The target is an EsaB/YukD family protein from Lachnospiraceae.

Target sequence: MILVDIYIPSVDKNYDFQVNENISVDNLTMEISEMIGNETKSGKIRETEDFMLCSLDQNKVLKKYNTLKDCGIKNGSRLMLV

Starting minibinder: MSEEVERLKRLIRELYEDLMRGEPAEREEARRKRGIIRGVQEAEGFSEEEEVEILRLLKALQTAIARAAR

Predicted complex (target, then binder):
């Protein structure tokens, strides 16, 4: 389990997520998207395939089929959902 | 390779600019963003500099989308 910080520009907030580093980027993106959809109840939040996850530490977009560990994501990593 | 990166940058910039002018409608906006996401995910061989630029453009685009939704 690792703790990551996720900035979400669409709601302009940071969230802490505790996740298994062996989860795929795709699956984490889905979890974040579901969390945001539940909290806002707005029709403006797009569904899971409308986003991708980026590393602010590495300045790159993460490939969706890689695991967080494969991408070098660790405790305290800073991510962004776009 | 660099042609694909330039195409993706153009698609991102064009959607951003259209959003700044109050266009397009939400369905078209979502469709164009999904096309950009697919292109970025399928692309191979981005240099470090290309990835940094793509990330900056994507952040700006998402901020514009959020503002337009208000």
């Amino acid at each position: 389990m690792i703790l990551v910080d996720i900035y979400i520009p669409s709601v302009d907030k940071n969230y802490d997520f505790q996740v298994n580093e062996n989860i795929s980027v795709d699956n984490l993106t889905m979890e974040i998207s579901e969390m945001i959809g539940n909290e806002t109840k707005s029709g403006k939040i797009r569904e899971t395939e409308d986003f991708m996850l980026c590393s602010l530490d590495q300045n790159k977009v993460l490939k969706k089929y890689n695991t967080l560990k494969d991408c070098g994501i660790k405790n305290g990593s800073r991510l962004m959902l776009v | 390779m660099s042609e694909e990166v330039e195409r993706l940058k153009r698609l991102i910039r064009e959607l951003y600019e259209d959003l700044m002018r109050g266009e397009p409608a939400e369905r078209e906006e979502a469709r164009r963003k999904r096309g950009i996401i697919r292109g970025v995910q399928e692309a191979e061989g981005f240099s470090e500099e290309e990835e940094v630029e793509i990330l900056r453009l994507l952040k700006a685009l998402q901020t514009a989308i959020a503002r337009a939704a208000r």

None of these binders has been made or tested, and all structures and effects on binding are predictions.

## Round 1: K33R and L55R

In the starting binder, K33 on helix 2 hydrogen bonds to the backbone of target D50, and L55 on helix 3 rests against target C54 and N59. Replacing both with arginine is predicted to weaken binding greatly. The variant has no reliable bound structure, and the two effects cannot be separated. The starting design remains the current lead.

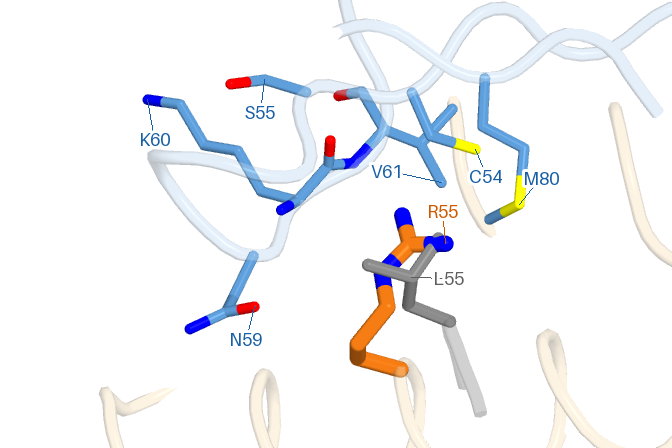
L55R near target C54, N59 and K60, with the old side chain in gray, the new one in orange and target residues in blue. Here and below, any dashes link polar atoms that lie close in one sampled model; the text follows the consensus of the predictions, so the two can differ.

## Round 2: K59R

Binder K59, on helix 3, lies against target M80. With arginine here, predicted binding is essentially unchanged. R59 touches both M80 and target P9, and probably serves as another long, positive side chain. The current lead keeps lysine.

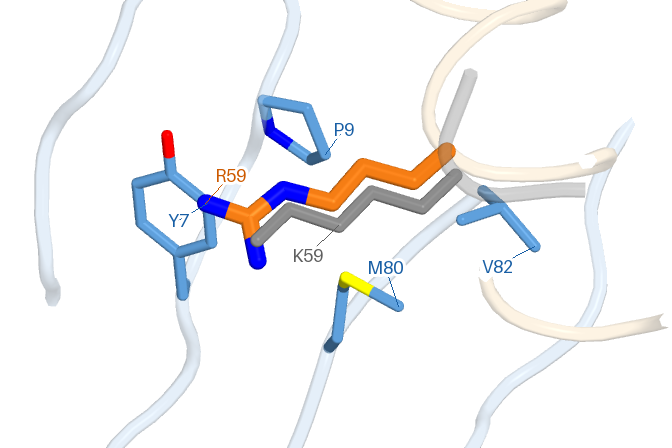
K59R with target Y7, P9, M80 and V82.

## Round 3: Q62E

Binder Q62, on helix 3, contacts target P9 and V82. Glutamate is predicted to strengthen binding, and the variant becomes the current lead. E62 keeps those contacts, reaches target S10 and forms a salt bridge with target R46. The likely benefit is a complementary charge with little change in shape. Nearby, binder E29 replaces E26 as the salt bridge partner of target K44.

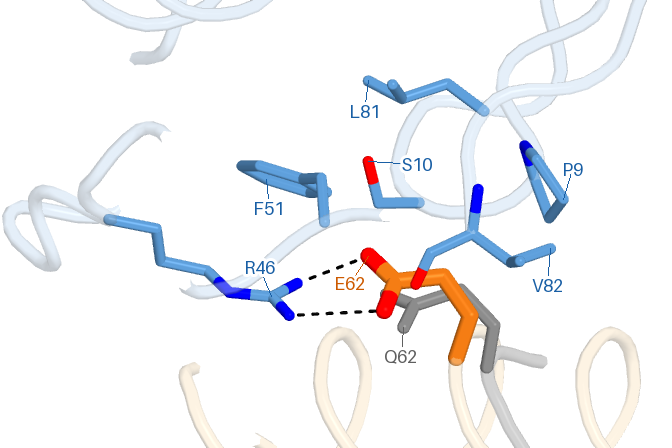
Q62E with target P9, S10, R46 and V82.

## Round 4: R34N and E62Q

Binder R34, on helix 2, touches target E49 and forms a salt bridge with D50, while binder E62 pairs with target R46. Asparagine at 34 together with glutamine at 62 is predicted to weaken binding, so neither is kept. N34 hydrogen bonds to the backbone of target T48 and D50, but both salt bridges disappear. Round 3 suggests that the reversal at 62 contributes; the share of R34N is unknown.

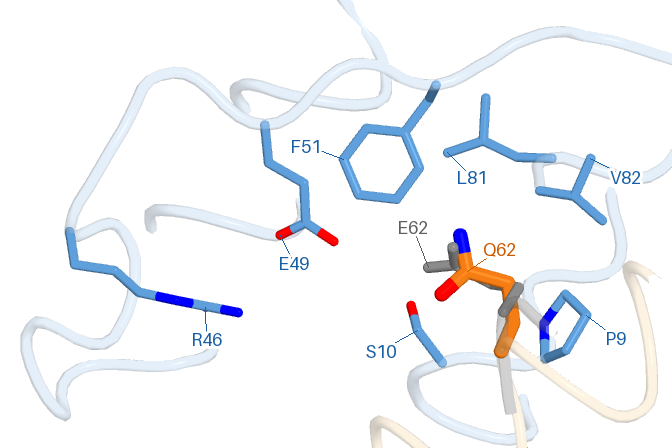
E62Q with target P9, R46, F51 and V82.

## Round 5: L58V

Binder L58, on helix 3, sits against the hydrophobic strand residues M52 and V82 of the target. Valine is predicted to weaken binding sharply and is dropped. No dependable complex emerges, so the cause is uncertain, but the shorter side chain may leave a gap over this patch.

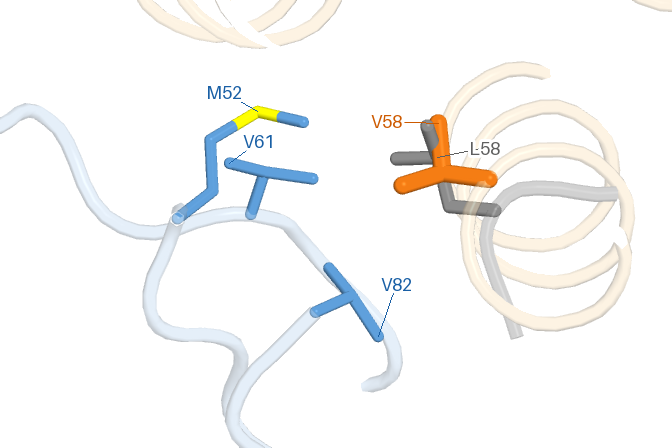
L58V, overlaid on the earlier design's pose, with target M52, V61 and V82.

## Round 6: A66K

Binder A66, late in helix 3, touches S10 in a target loop. Lysine here is predicted to weaken binding considerably and is not carried forward. K66 forms a salt bridge with target D12, but the bridges from binder E62 to target R46 and from binder E29 to target K44 are lost. Accommodating the long side chain seems to shift the binder away from better contacts.

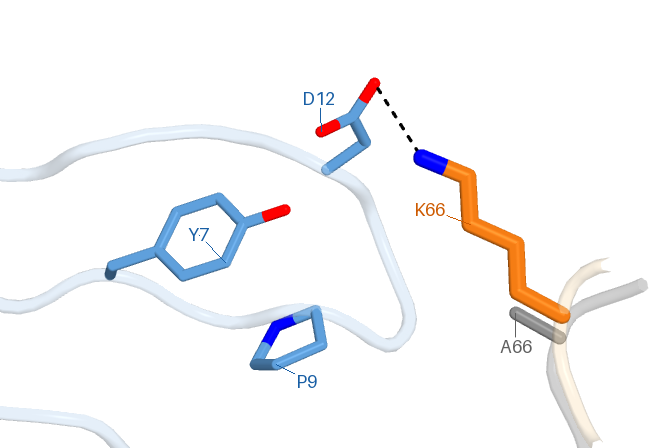
A66K, with the old binder overlaid on the new pose, near target Y7, P9 and D12.

## Round 7: K33R

In the current lead, binder K33 hydrogen bonds to the backbone of target D50 and V82, close to the like charge of target R46. Arginine alone is predicted to weaken binding greatly, so lysine stays. R33 loses the hydrogen bonds and lies against R46. Its broad guanidinium group probably cannot fit where lysine's compact tip does, leaving the repulsion uncompensated. This substitution could be enough to explain round 1.

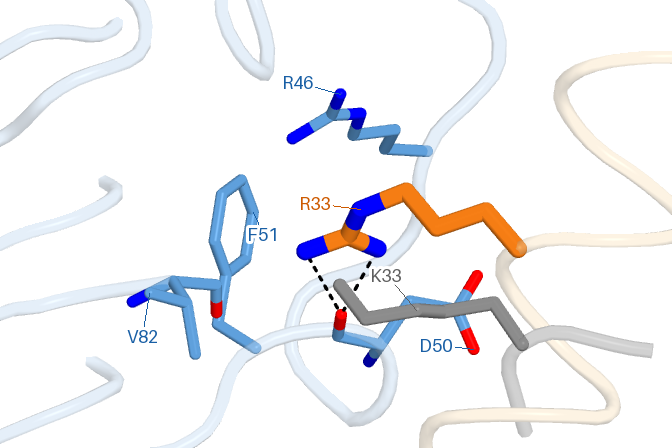
K33R with target R46, D50, F51 and V82.

## Round 8: K59E

This substitution reverses the charge of binder K59, which contacts target M80. It is predicted to weaken binding by a wide margin and is set aside. E59 makes no consistent contact with the target. Since arginine is tolerated, length, positive charge or both may matter here.

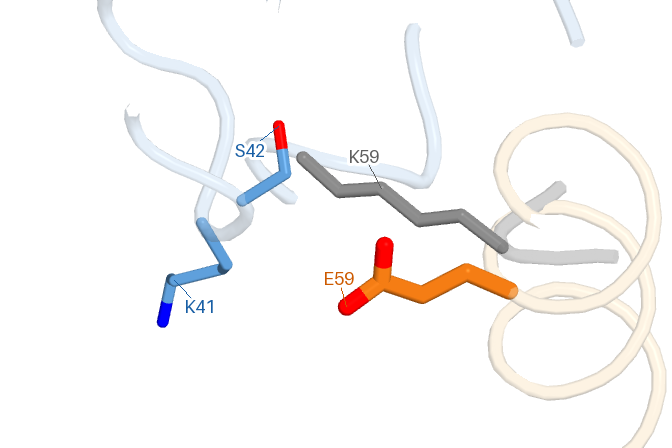
K59E, with the old binder overlaid on the new pose, near target K41 and S42.

## Round 9: V40P

Binder V40, toward the end of helix 2, meets target M52 and V61. Proline is predicted to weaken binding severely, and valine is retained. The variant's placement on the target is uncertain. Proline lacks a backbone NH and may distort the helix where it meets these hydrophobic residues.

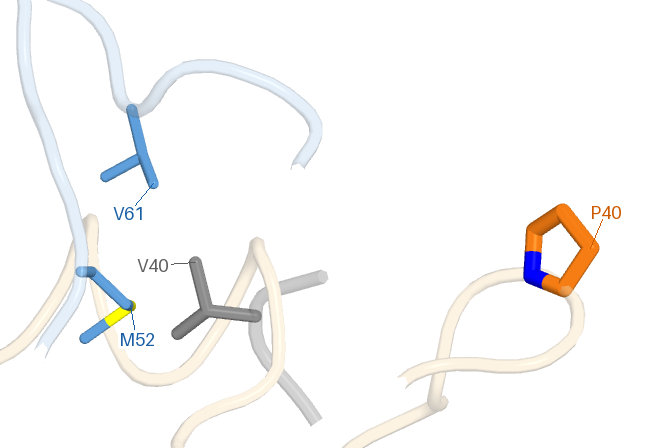
V40P, overlaid on the earlier design's pose, with target M52 and V61.

## Round 10: R34K

Lysine replaces binder R34, which touches target E49 and pairs with D50. Although the charge is conserved, the substitution is predicted to weaken binding markedly and is discarded. K34 touches D50 without a salt bridge, and binder E26 and E29 lose their contacts with target K44. Arginine's reach and forked tip may be needed to hold this part of helix 2 in place.

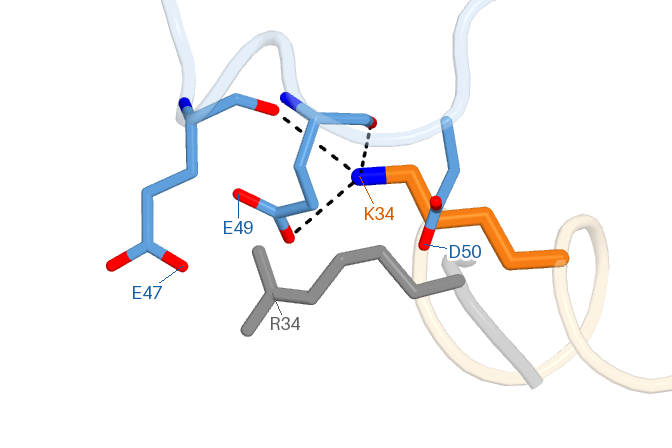
R34K with target E47, E49 and D50.

## Round 11: A30L and A43V

Binder A30, on helix 2, only grazes target D50, and A43, in the following loop, hydrogen bonds through its backbone to target K63. Together, leucine at 30 and valine at 43 are predicted to strengthen binding, and both enter the current lead. L30 lies against target R46, plausibly covering the nonpolar part of its side chain, while V43 keeps the backbone bond. The gain cannot be assigned to either substitution alone.

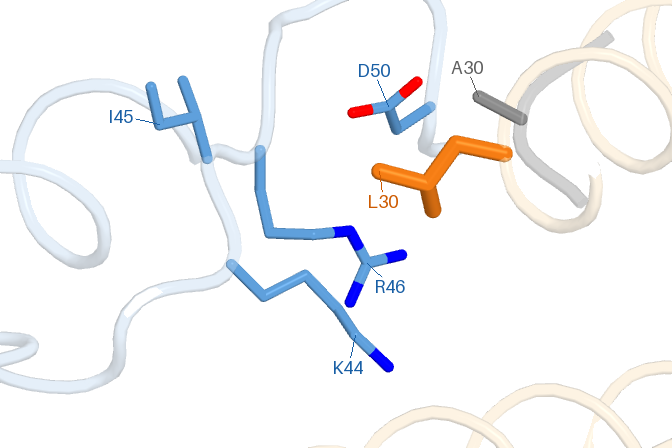
A30L with target K44, I45, R46 and D50.

## Round 12: L55I

Binder L55 now contacts target C54, N59 and K60. Its isomer isoleucine is predicted to strengthen binding and joins the current lead. I55 touches the same residues, while binder E51, a turn away, gains a salt bridge with K60. The different branching may let helix 3 settle more favorably, though the contacts do not show how.

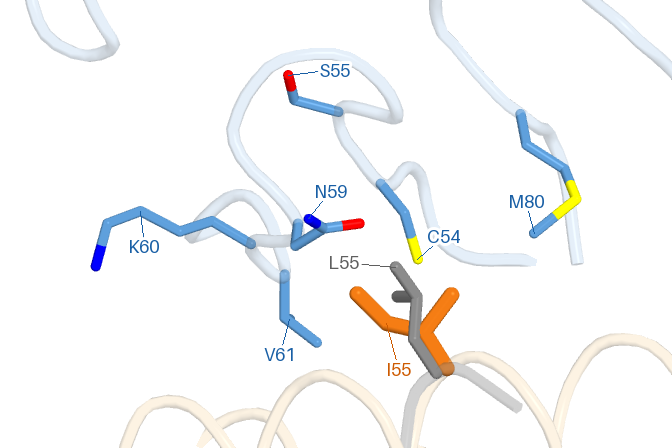
L55I with target C54, N59 and K60.

## Round 13: E62M

Binder E62 now touches target S10, F51 and V82 and pairs with R46. Methionine is predicted to weaken binding greatly, and the current lead stands. M62 contacts target P9 and V82 but cannot form the salt bridge, which is the likely cost. Binder I37 also loses contact with target F51.

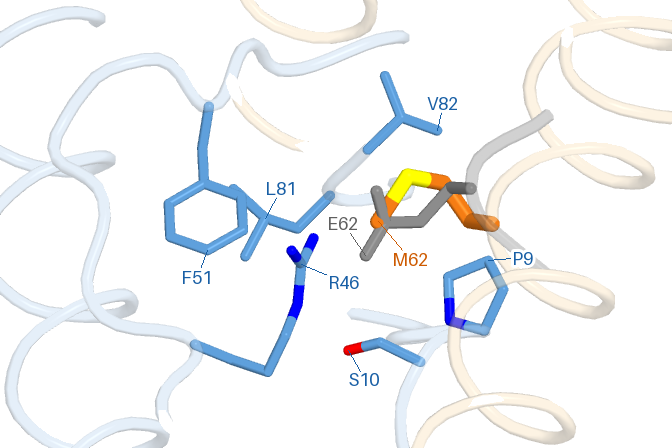
E62M with target P9, R46, F51 and V82.

## Round 14: E62I

Isoleucine is next tried in place of binder E62, the partner of target R46. It is predicted to weaken binding, though less than methionine, and glutamate stays. I62 touches target P9, S10 and V82, and new nonpolar contacts appear elsewhere, such as binder I37 with V82. These may partly offset the missing charge, but glutamine, methionine and isoleucine all fall short of glutamate.

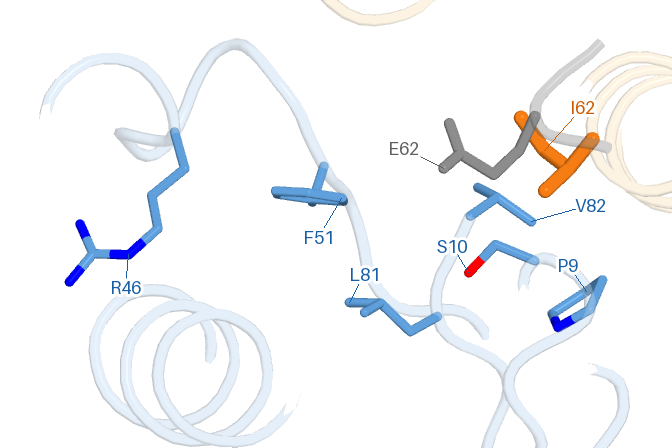
E62I with target P9, S10, R46 and V82.

## Round 15: E51M

Binder E51, early in helix 3, forms a salt bridge with target K60 and a hydrogen bond to the backbone of V61. Methionine is predicted to weaken binding steeply and is not adopted. M51 touches both residues but makes neither polar interaction, suggesting that the carboxylate is what counts.

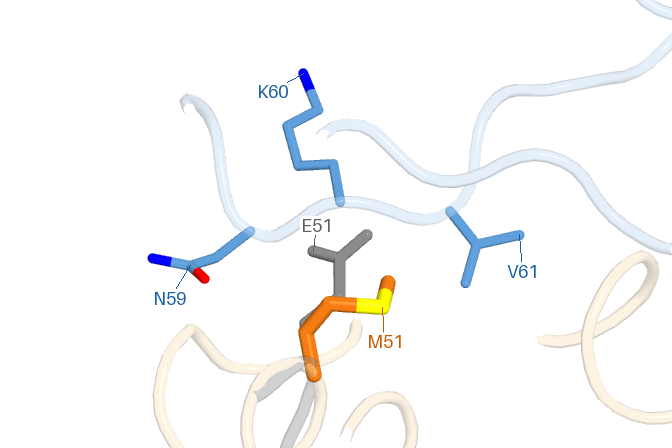
E51M with target N59, K60 and V61.

## Round 16: V43L

Binder V43 engages target K63 through a backbone hydrogen bond. Leucine is predicted to weaken binding, so valine remains. L43 keeps that bond, and binder I55 even gains contact with target V61, so the contacts do not explain the loss.

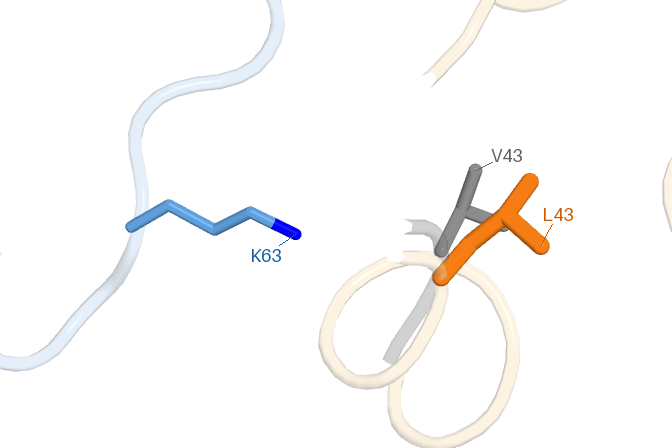
V43L with target K63.

## What the target wants from a binder

The best design is the one from round 12, which carries A30L, A43V, L55I and Q62E. It is predicted to bind much more strongly than the starting design, with a confidently modelled interface.

Final minibinder: MSEEVERLKRLIRELYEDLMRGEPAEREELRRKRGIIRGVQEVEGFSEEEEVEIIRLLKALETAIARAAR

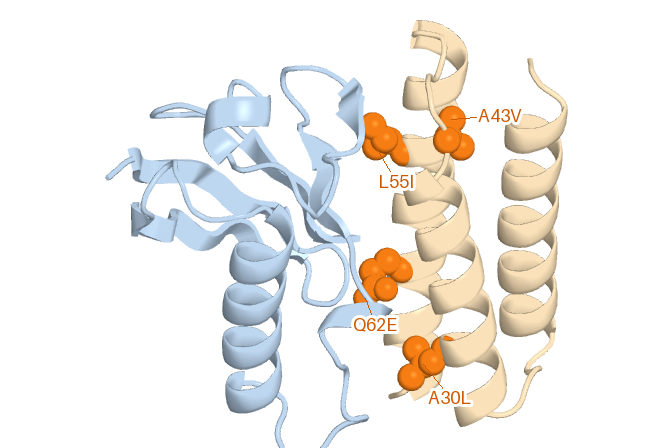
The final complex, with the target in pale blue, the binder in pale orange and side chains that differ from the start as orange spheres.

The predictions favor a hydrophobic center, with binder I37, V40 and L58 covering target M52 and its neighbors F51, V61 and V82. Beside it, isoleucine is preferred to leucine at binder position 55. Leucine at 30 and valine at 43 are favored as a pair.

Around that center, they favor specific charged side chains on the binder: glutamate at 62 for target R46, glutamate at 51 for target K60, arginine at 34 for target D50, and lysine at 33 for the backbone of target D50 and V82. Binder position 59 accepts lysine or arginine, and alanine suits 66.

On the binder, the predictions argue against uncharged replacements at 51 and 62, exchanging lysine and arginine at 33 or 34, shortening L58, proline at 40, leucine at 43, glutamate at 59 and lysine at 66. Keeping a charge or adding a salt bridge appears insufficient when other interactions are displaced.